Designing a nanobody against a Lactococcus isochorismatase family protein

The target is an isochorismatase family protein from Lactococcus: MKSLIVIDMQEDYVGSQRNQSKYPYQVDILIDNINQKIATYAPNHVIYVTNKFFWERKQSEKKSVEGLAIVSKHIFEKRKASCFTNQLINLLQELNVNEIELVGVDGNYCVRASALAGKKSGFNILFNETCIGVSKPLKFKKTRNLLANSGIVFTS

The starting nanobody, numbered sequentially along its chain, is: QVQLVESGGGLVQAGGSLRLSCAASGYTESIYEYGWFRQAPGKEREGVAAMRVFSGGTLYADSVKGRFTISRDKGKNTVYLQMDSLKPEDTATYYCAALVLKPIDSDTFHWGQGTQVTVSS

Here is the predicted structure of the unmutated complex.
């Protein structure tokens, strides 16, 4: 089974009120591409992840960005770069998932770490560049090579 | 490996200021997040300040907001904690920490050995 994981598409990173010099994504295009990809999956196979600081309070809620299609209740928090927590792995096993498509931000950081961790955990990982935001394109040239050499499949 | 060395601790009167430094060495390009933590005797270690490397975004504990400032010197691989308007309850051992972005192991903080801050009334 194939699942889509939407990484860190949260208001403070990609929202209209974000610090755009720190988060220079083309957010309208990115959200539209991700929504089109979400529409190709059964809702139960769409998973959302938001990012918090390691010791950030549990009551602090990270909102998914306005305009992002929310089609499932599979919403997880992470406090590290990789999204592959025990809770996420347990869900993927319950859904009999062996292939994962990754979308969201940032291709050099959380999405990169998640791709590598997912591959190490035995999943086939699809890295969808049209649906992944990158704040530092020159750094991403090295990131792309690292991912390709690790057996990550790039898609569009 | 990442190694962290704190400095700048000491004794200061209430209302005073200190600036802590944390020099990072080794595989520092893998650092995703820096943090400052503190631990008073008989208490659990608690988060004080944090900084996301890629964006410079910050987080502060409520007890230190407006008094403490985390900052980073990219060229020196050094993170600072400016502590102003110090109170006796800020007395603790202060630790620098780094969350490392590695292909295989992105789940651990690397800790410094700590530096003592004592605020007298």
């Amino acid at each position: 089974m194939k699942s889509l994981i939407v990484i860190d598409m949260q208001e403070d990173y990609v929202g209209s009120q974000r610090n755009q010099s720190k988060y220079p994504y083309q957010v309208d295009i990115l959200i539209d591409n991700i929504n089109q990809k979400i529409a190709t999956y059964a809702p139960n196979h769409v998973i959302y992840v938001t990012n918090k600081f390691f010791w950030e309070r549990k009551q602090s809620e990270k909102k998914s960005v306005e305009g992002l299609a929310i089609v499932s209740k599979h919403i997880f928090e992470k406090r590290k770069a990789s999204c592959f927590t025990n809770q996420l792995i347990n869900l993927l096993q319950e859904l009999n998932v062996n292939e994962i498509e990754l979308v969201g931000v940032d291709g050099n950081y959380c999405v990169r770490a998640s791709a590598l961790a997912g591959k190490k955990s035995g999943f086939n990982i699809l890295f969808n560049e049209t649906c992944i935001g990158v704040s530092k394109p020159l750094k991403f040239k090295k990131t792309r090579n690292l991912l390709a050499n690790s057996g990550i499949v790039f898609t569009s | 490996q990442v190694q962290l060395v704190e400095s700048g601790g000491g004794l200061v009167q209430a209302g005073g200021s200190l600036r802590l430094s944390c020099a990072a060495s080794g595989y520092t390009e893998s650092i995703y997040e820096y943090g400052w933590f503190r631990q008073a005797p008989g208490k659990e270690r608690e988060g004080v300040a944090a900084m996301r490397v890629f964006s410079g975004g910050t987080l502060y504990a409520d007890s230190v907001k407006g008094r403490f400032t985390i900052s980073r010197d990219k060229g020196k691989n050094t993170v600072y904690l400016q502590m102003d308007s110090l109170k006796p309850e800020d007395t603790a051992t202060y630790y620098c920490a780094a969350l490392v972005l590695k292909p295989i192991d992105s789940d651990t903080f690397h800790w410094g050995q700590g530096t003592q801050v004592t605020v007298s009334s």

All structures and outcomes here are predictions from a structural model, plausible but never checked by measurement.

The first step is S55G, in the binder's CDR2. The serine rests against K22 and Y23 in a target loop and hydrogen bonds to Y23. The variant is predicted to bind better than the starting design. Glycine only grazes those residues and gives up the hydrogen bond, but the neighboring binder F54 now reaches target Y25. Removing the side chain probably gives CDR2 the room or flexibility to seat that aromatic ring more fully. This design becomes the reference, the best so far, on which the next swap is made.

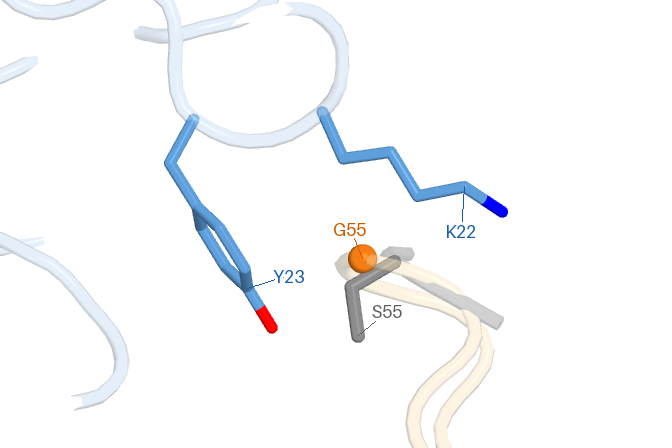
S55G beside target K22 and Y23, with the old side chain in gray, the new residue in orange and the target's residues in blue. Each close-up shows one of several predicted models, with close polar atoms joined by dashes; the text goes by what most predictions agree on, which may be fewer bonds.

The next step pairs F54Y in CDR2 with I104E in CDR3. Binder F54 lies among target Y13, Y23, Y25, D106 and Y109, while I104 just brushes target K120. Predicted binding is essentially unchanged, and the reference stays. Tyrosine keeps the same neighbors and adds a hydrogen bond to target Y25, and glutamate remains at the fringe of K120 without forming a salt bridge. The tyrosine-rich site seems to accept either ring, although opposing effects of the two swaps could be hidden.

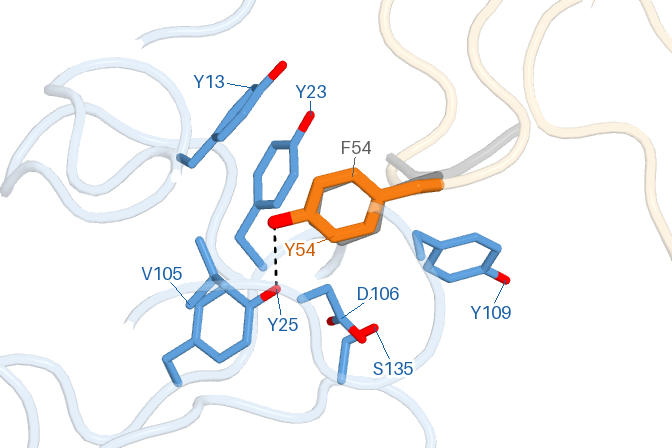
F54Y among target Y13, Y23, Y25, V105, D106, Y109 and S135.

G57R places a long, charged side chain in CDR2, where the glycine makes only glancing contact with target F53. The variant is predicted to bind about as well as the reference and is set aside. The arginine lies against target D12, Y23 and F53 and forms a salt bridge with D12, but it also comes close to the positive charge of target K62. Repulsion, along with the cost of ordering a flexible side chain, may cancel the gain.

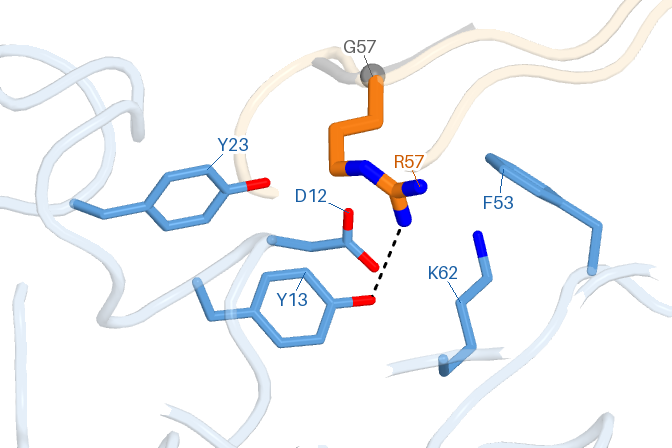
G57R with target D12, Y13, Y23, F53 and K62.

In CDR3, T108I replaces a threonine that only skims target K80. Predicted binding holds level, so the threonine stays. The isoleucine finds no lasting partner, though binder L101 picks up a contact with target R112. Extra hydrophobic surface probably offers little where there is nothing to bury it against.

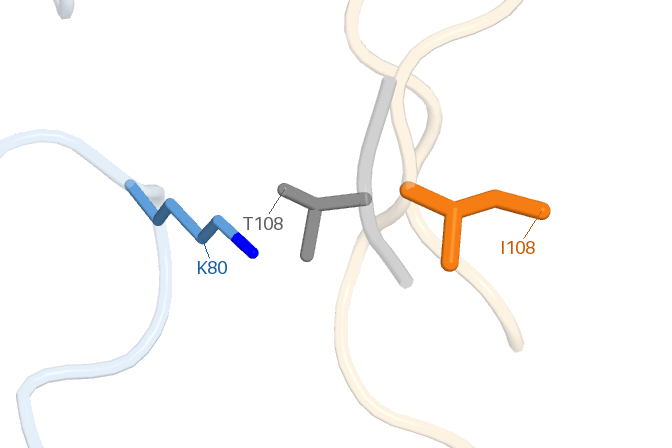
T108I near target K80.

Back in CDR2, G55R replaces the glycine that grazes target K22 and Y23. This design is predicted to bind far worse and is dropped. The arginine does lie against Y23, but binder F54 loses target Y13 and Y23, and binder Y32 loses target A81. A bulky residue here appears to push more important side chains out of place. The predicted order of glycine, then serine, then arginine suggests that smaller is better at this position.

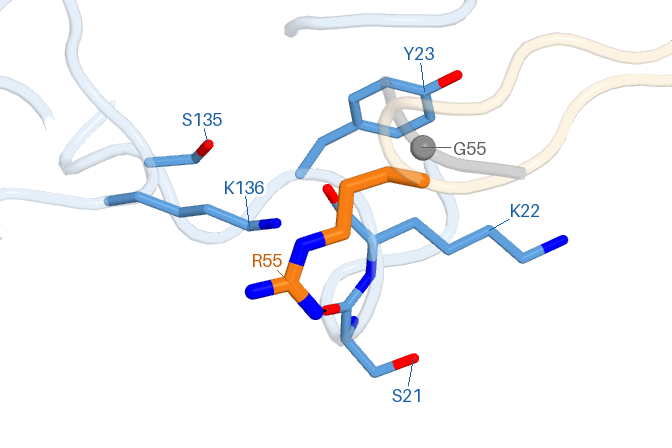
G55R with target S21, K22, Y23, S135 and K136.

L59K changes a CDR2 leucine that sits against F53, W55 and E56 of a target loop. With lysine, the nanobody is predicted to bind much worse, and the reference is kept. The model cannot place the variant on the target with confidence, so there are no new contacts to read. One might expect lysine to pair with E56, but the leucine also covers aromatic rings, and a charged group is likely a poor substitute on that surface.

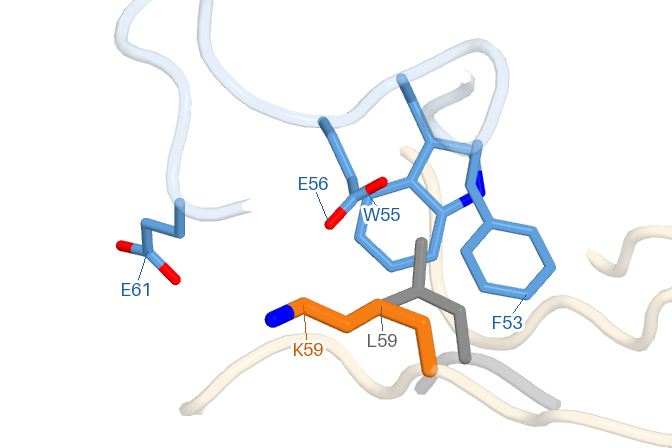
L59K beside target F53, W55, E56 and E61.

The following step combines L59F with F109G in CDR3. Binder L59 contacts target F53, W55 and E56, and binder F109 leans on target F54 in the same loop. Together the swaps are predicted to make binding far worse, and neither is kept. No reliable bound arrangement emerges. Phenylalanine may crowd the loop, glycine may leave a gap against it, or both; this step cannot separate the two.

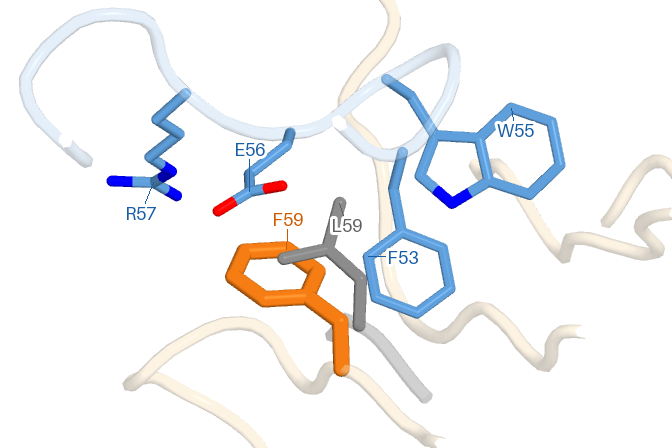
L59F, one of the two swaps, beside target F53, W55, E56 and R57.

K102L and P103A change adjacent CDR3 residues. The lysine has no consistent target contact, and the proline rests on L116 in a target helix. The pair is predicted to bind better and becomes the new reference, with G55 retained. L102 now lightly touches L116, while A103 has no stable partner. Leucine suits a nonpolar neighbor, and removing proline may let the loop relax. These faint contacts do not fully explain the gain, however, and neither swap can claim it alone.

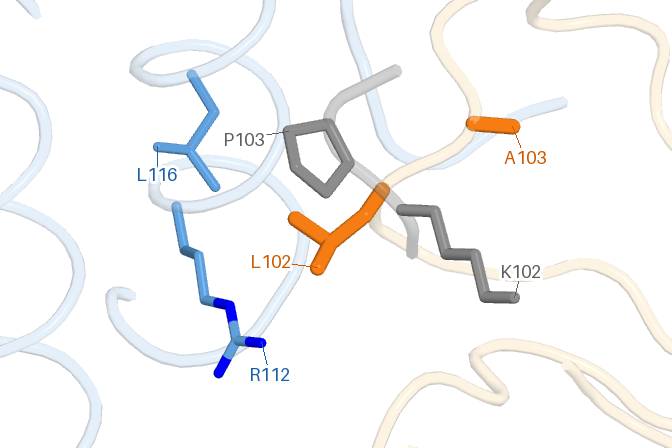
K102L and P103A near target R112 and L116, with the old binder laid onto the new pose.

Next come Y32R in CDR1 and F54L in CDR2. Binder Y32 hydrogen bonds to N51 on a target strand and fits against A81, Y109 and C110. Binder F54 occupies the site formed by target Y13, Y23, Y25, D106 and Y109. The prediction is for much worse binding, so the reference stands. The variant has no dependable position on the target. Each swap removes a well-surrounded aromatic ring, whose broad, flat face neither arginine nor leucine is likely to reproduce, but their separate costs are unknown.

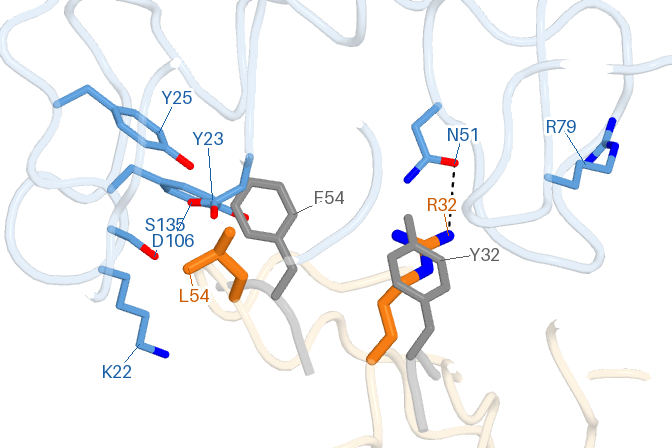
Y32R and F54L with target K22, Y23, Y25, N51, R79, D106 and S135.

L102F enlarges the CDR3 leucine that lightly touches target L116. The design is predicted to bind neither better nor worse, and leucine is retained. The phenylalanine makes no persistent target contact, and binder D107 loses its packing against target K80. Since predicted binding survives without the touch from position 102 to L116, that contact is probably not the main source of the earlier gain.

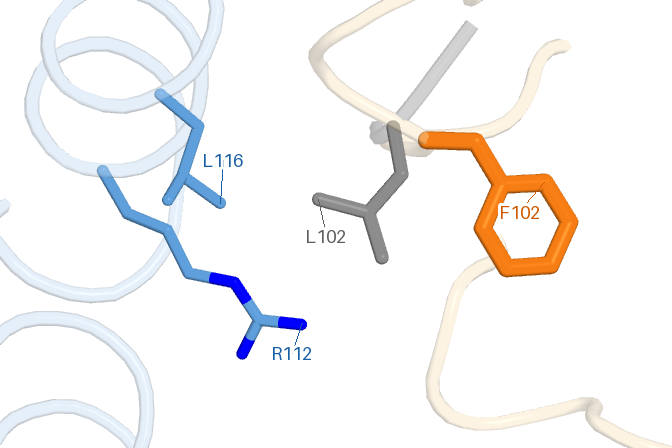
L102F near target R112 and L116.

Another step joins R52I in CDR2 to D107E in CDR3. Binder R52 lies on target F53 and hydrogen bonds to target Y13 and the backbone of target K52. Binder D107 sits against target K80 and forms a salt bridge with it. This combination is predicted to bind far worse and is discarded. The model settles on no trustworthy complex. Glutamate preserves the charge but changes its reach, whereas isoleucine puts a branched, nonpolar side chain near polar groups. The latter is the larger chemical change, but either could be responsible.

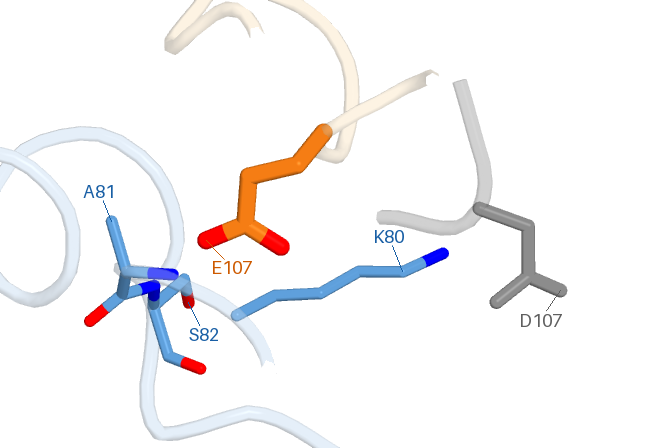
D107E, one of the two swaps, near target K80, A81 and S82, with the variant laid onto the earlier design's pose.

In CDR1, Y32S is made together with E33R. The tyrosine hydrogen bonds to target N51 and contacts A81, Y109 and C110, and the glutamate lies against target F53. Binding is predicted to be much worse, and both original residues remain. No convincing docking is found. Serine keeps a hydroxyl but is probably too short to do the tyrosine's job, and arginine reverses a charge at the interface. Both variants lacking Y32 fare badly, which suggests that it matters, although each carries a second swap.

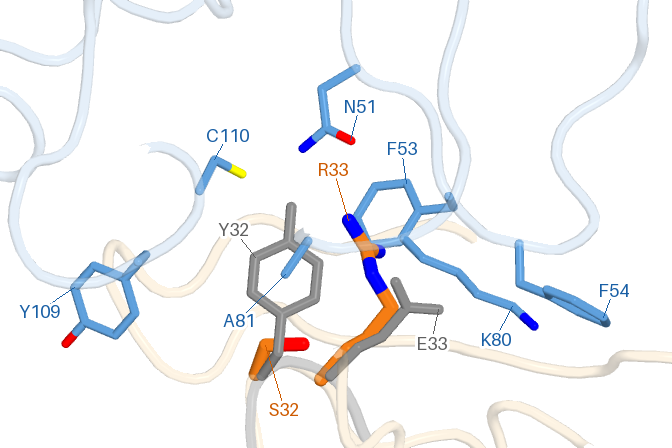
Y32S and E33R with target N51, F53, F54, K80, A81, Y109 and C110, the variant laid onto the earlier design's pose.

Now L59F is made alone, again replacing the leucine against target F53, W55 and E56. The single swap is predicted to bind far worse, leaving the reference in place. Once more the binder cannot be positioned reliably. L59F is thus enough to cause a large predicted loss, and the effect of the earlier F109G remains unknown. Since both lysine and phenylalanine fare badly, the site seems to need leucine's size and shape as well as its nonpolar character.

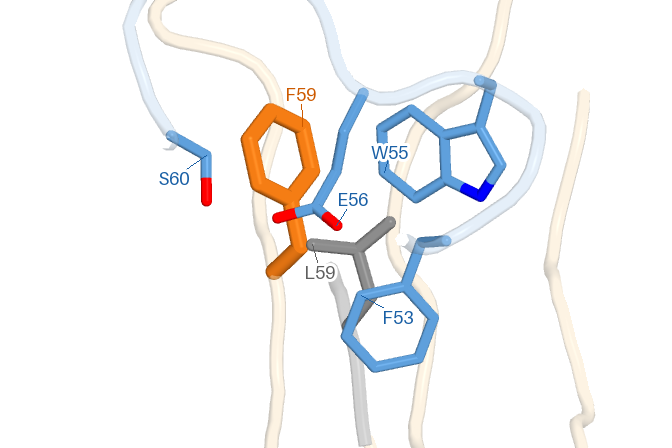
L59F beside target F53, W55, E56 and S60.

R52H replaces the CDR2 arginine that lies on target F53 and hydrogen bonds to target Y13 and the K52 backbone. The histidine variant is predicted to bind better and takes over as the reference. It keeps the F53 contact but loses the hydrogen bonds, and binder D107 no longer packs against target K80. The contacts alone do not explain the improvement. A compact, polar ring may fit against F53 at less cost than a long, charged chain. The arginine's hydrogen bonds appear dispensable, so their loss alone is unlikely to explain the earlier result with isoleucine.

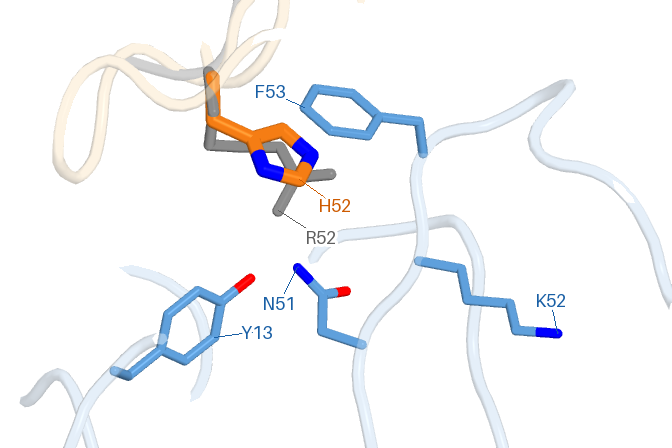
R52H with target Y13, N51, K52 and F53.

I104T changes a CDR3 isoleucine that only brushes target K80 and K120. It is predicted to bind worse, so the isoleucine stays. Threonine instead grazes target L116, and binder H52 gains a hydrogen bond to target Y13. These contacts give no clear reason for the loss. A subtle shift of CDR3 is possible, but a simple need for hydrophobicity is doubtful, since glutamate was tolerated here alongside F54Y.

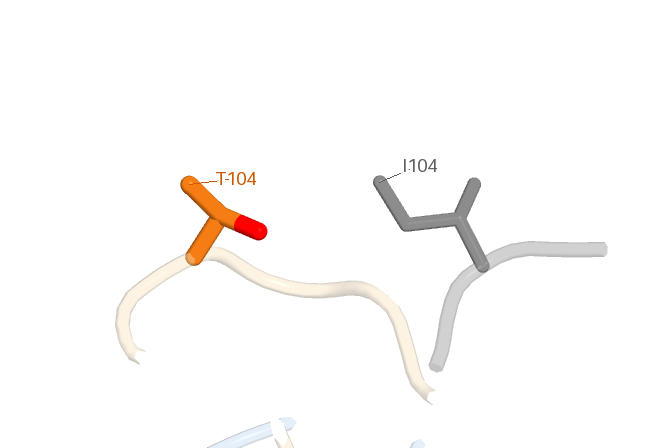
I104T, with the old binder laid onto the new pose and no target residue close enough to be drawn.

The best design overall carries R52H, S55G, K102L and P103A. It is predicted to bind far better than the start, with a confidently modelled interface: QVQLVESGGGLVQAGGSLRLSCAASGYTESIYEYGWFRQAPGKEREGVAAMHVFGGGTLYADSVKGRFTISRDKGKNTVYLQMDSLKPEDTATYYCAALVLLAIDSDTFHWGQGTQVTVSS

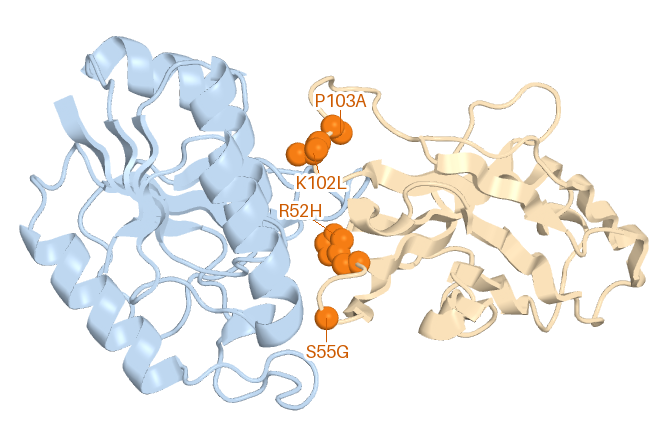
The whole final complex, with the target in pale blue, the binder in pale orange and the side chains that differ from the start as orange spheres.

The predictions favor a binder that covers the target's aromatic loop, F53 to W55, with closely fitting side chains. Leucine at binder position 59 has the clearest support, and histidine is preferred to arginine at 52. Binder E33, F37, A50, A61 and F109 complete this surface, and binder D62 forms a salt bridge with target R57, though none of these is tested alone.

The modelled interface also rests on tyrosine at binder position 32, reaching target N51, and an aromatic ring at binder position 54, among the target's tyrosines, with glycine beside it at 55. In CDR3, L99 and the D105 backbone meet target K80, L101 meets target Y109, and L102 meets target L116. Here the predictions favor L102 and A103 as a pair, and isoleucine over threonine at 104.

They argue against bulk at binder position 55, lysine or phenylalanine at 59 and, less certainly, removing the rings at 32 and 54. An added hydrogen bond or salt bridge is not enough by itself to improve predicted binding; this target seems to reward fit first.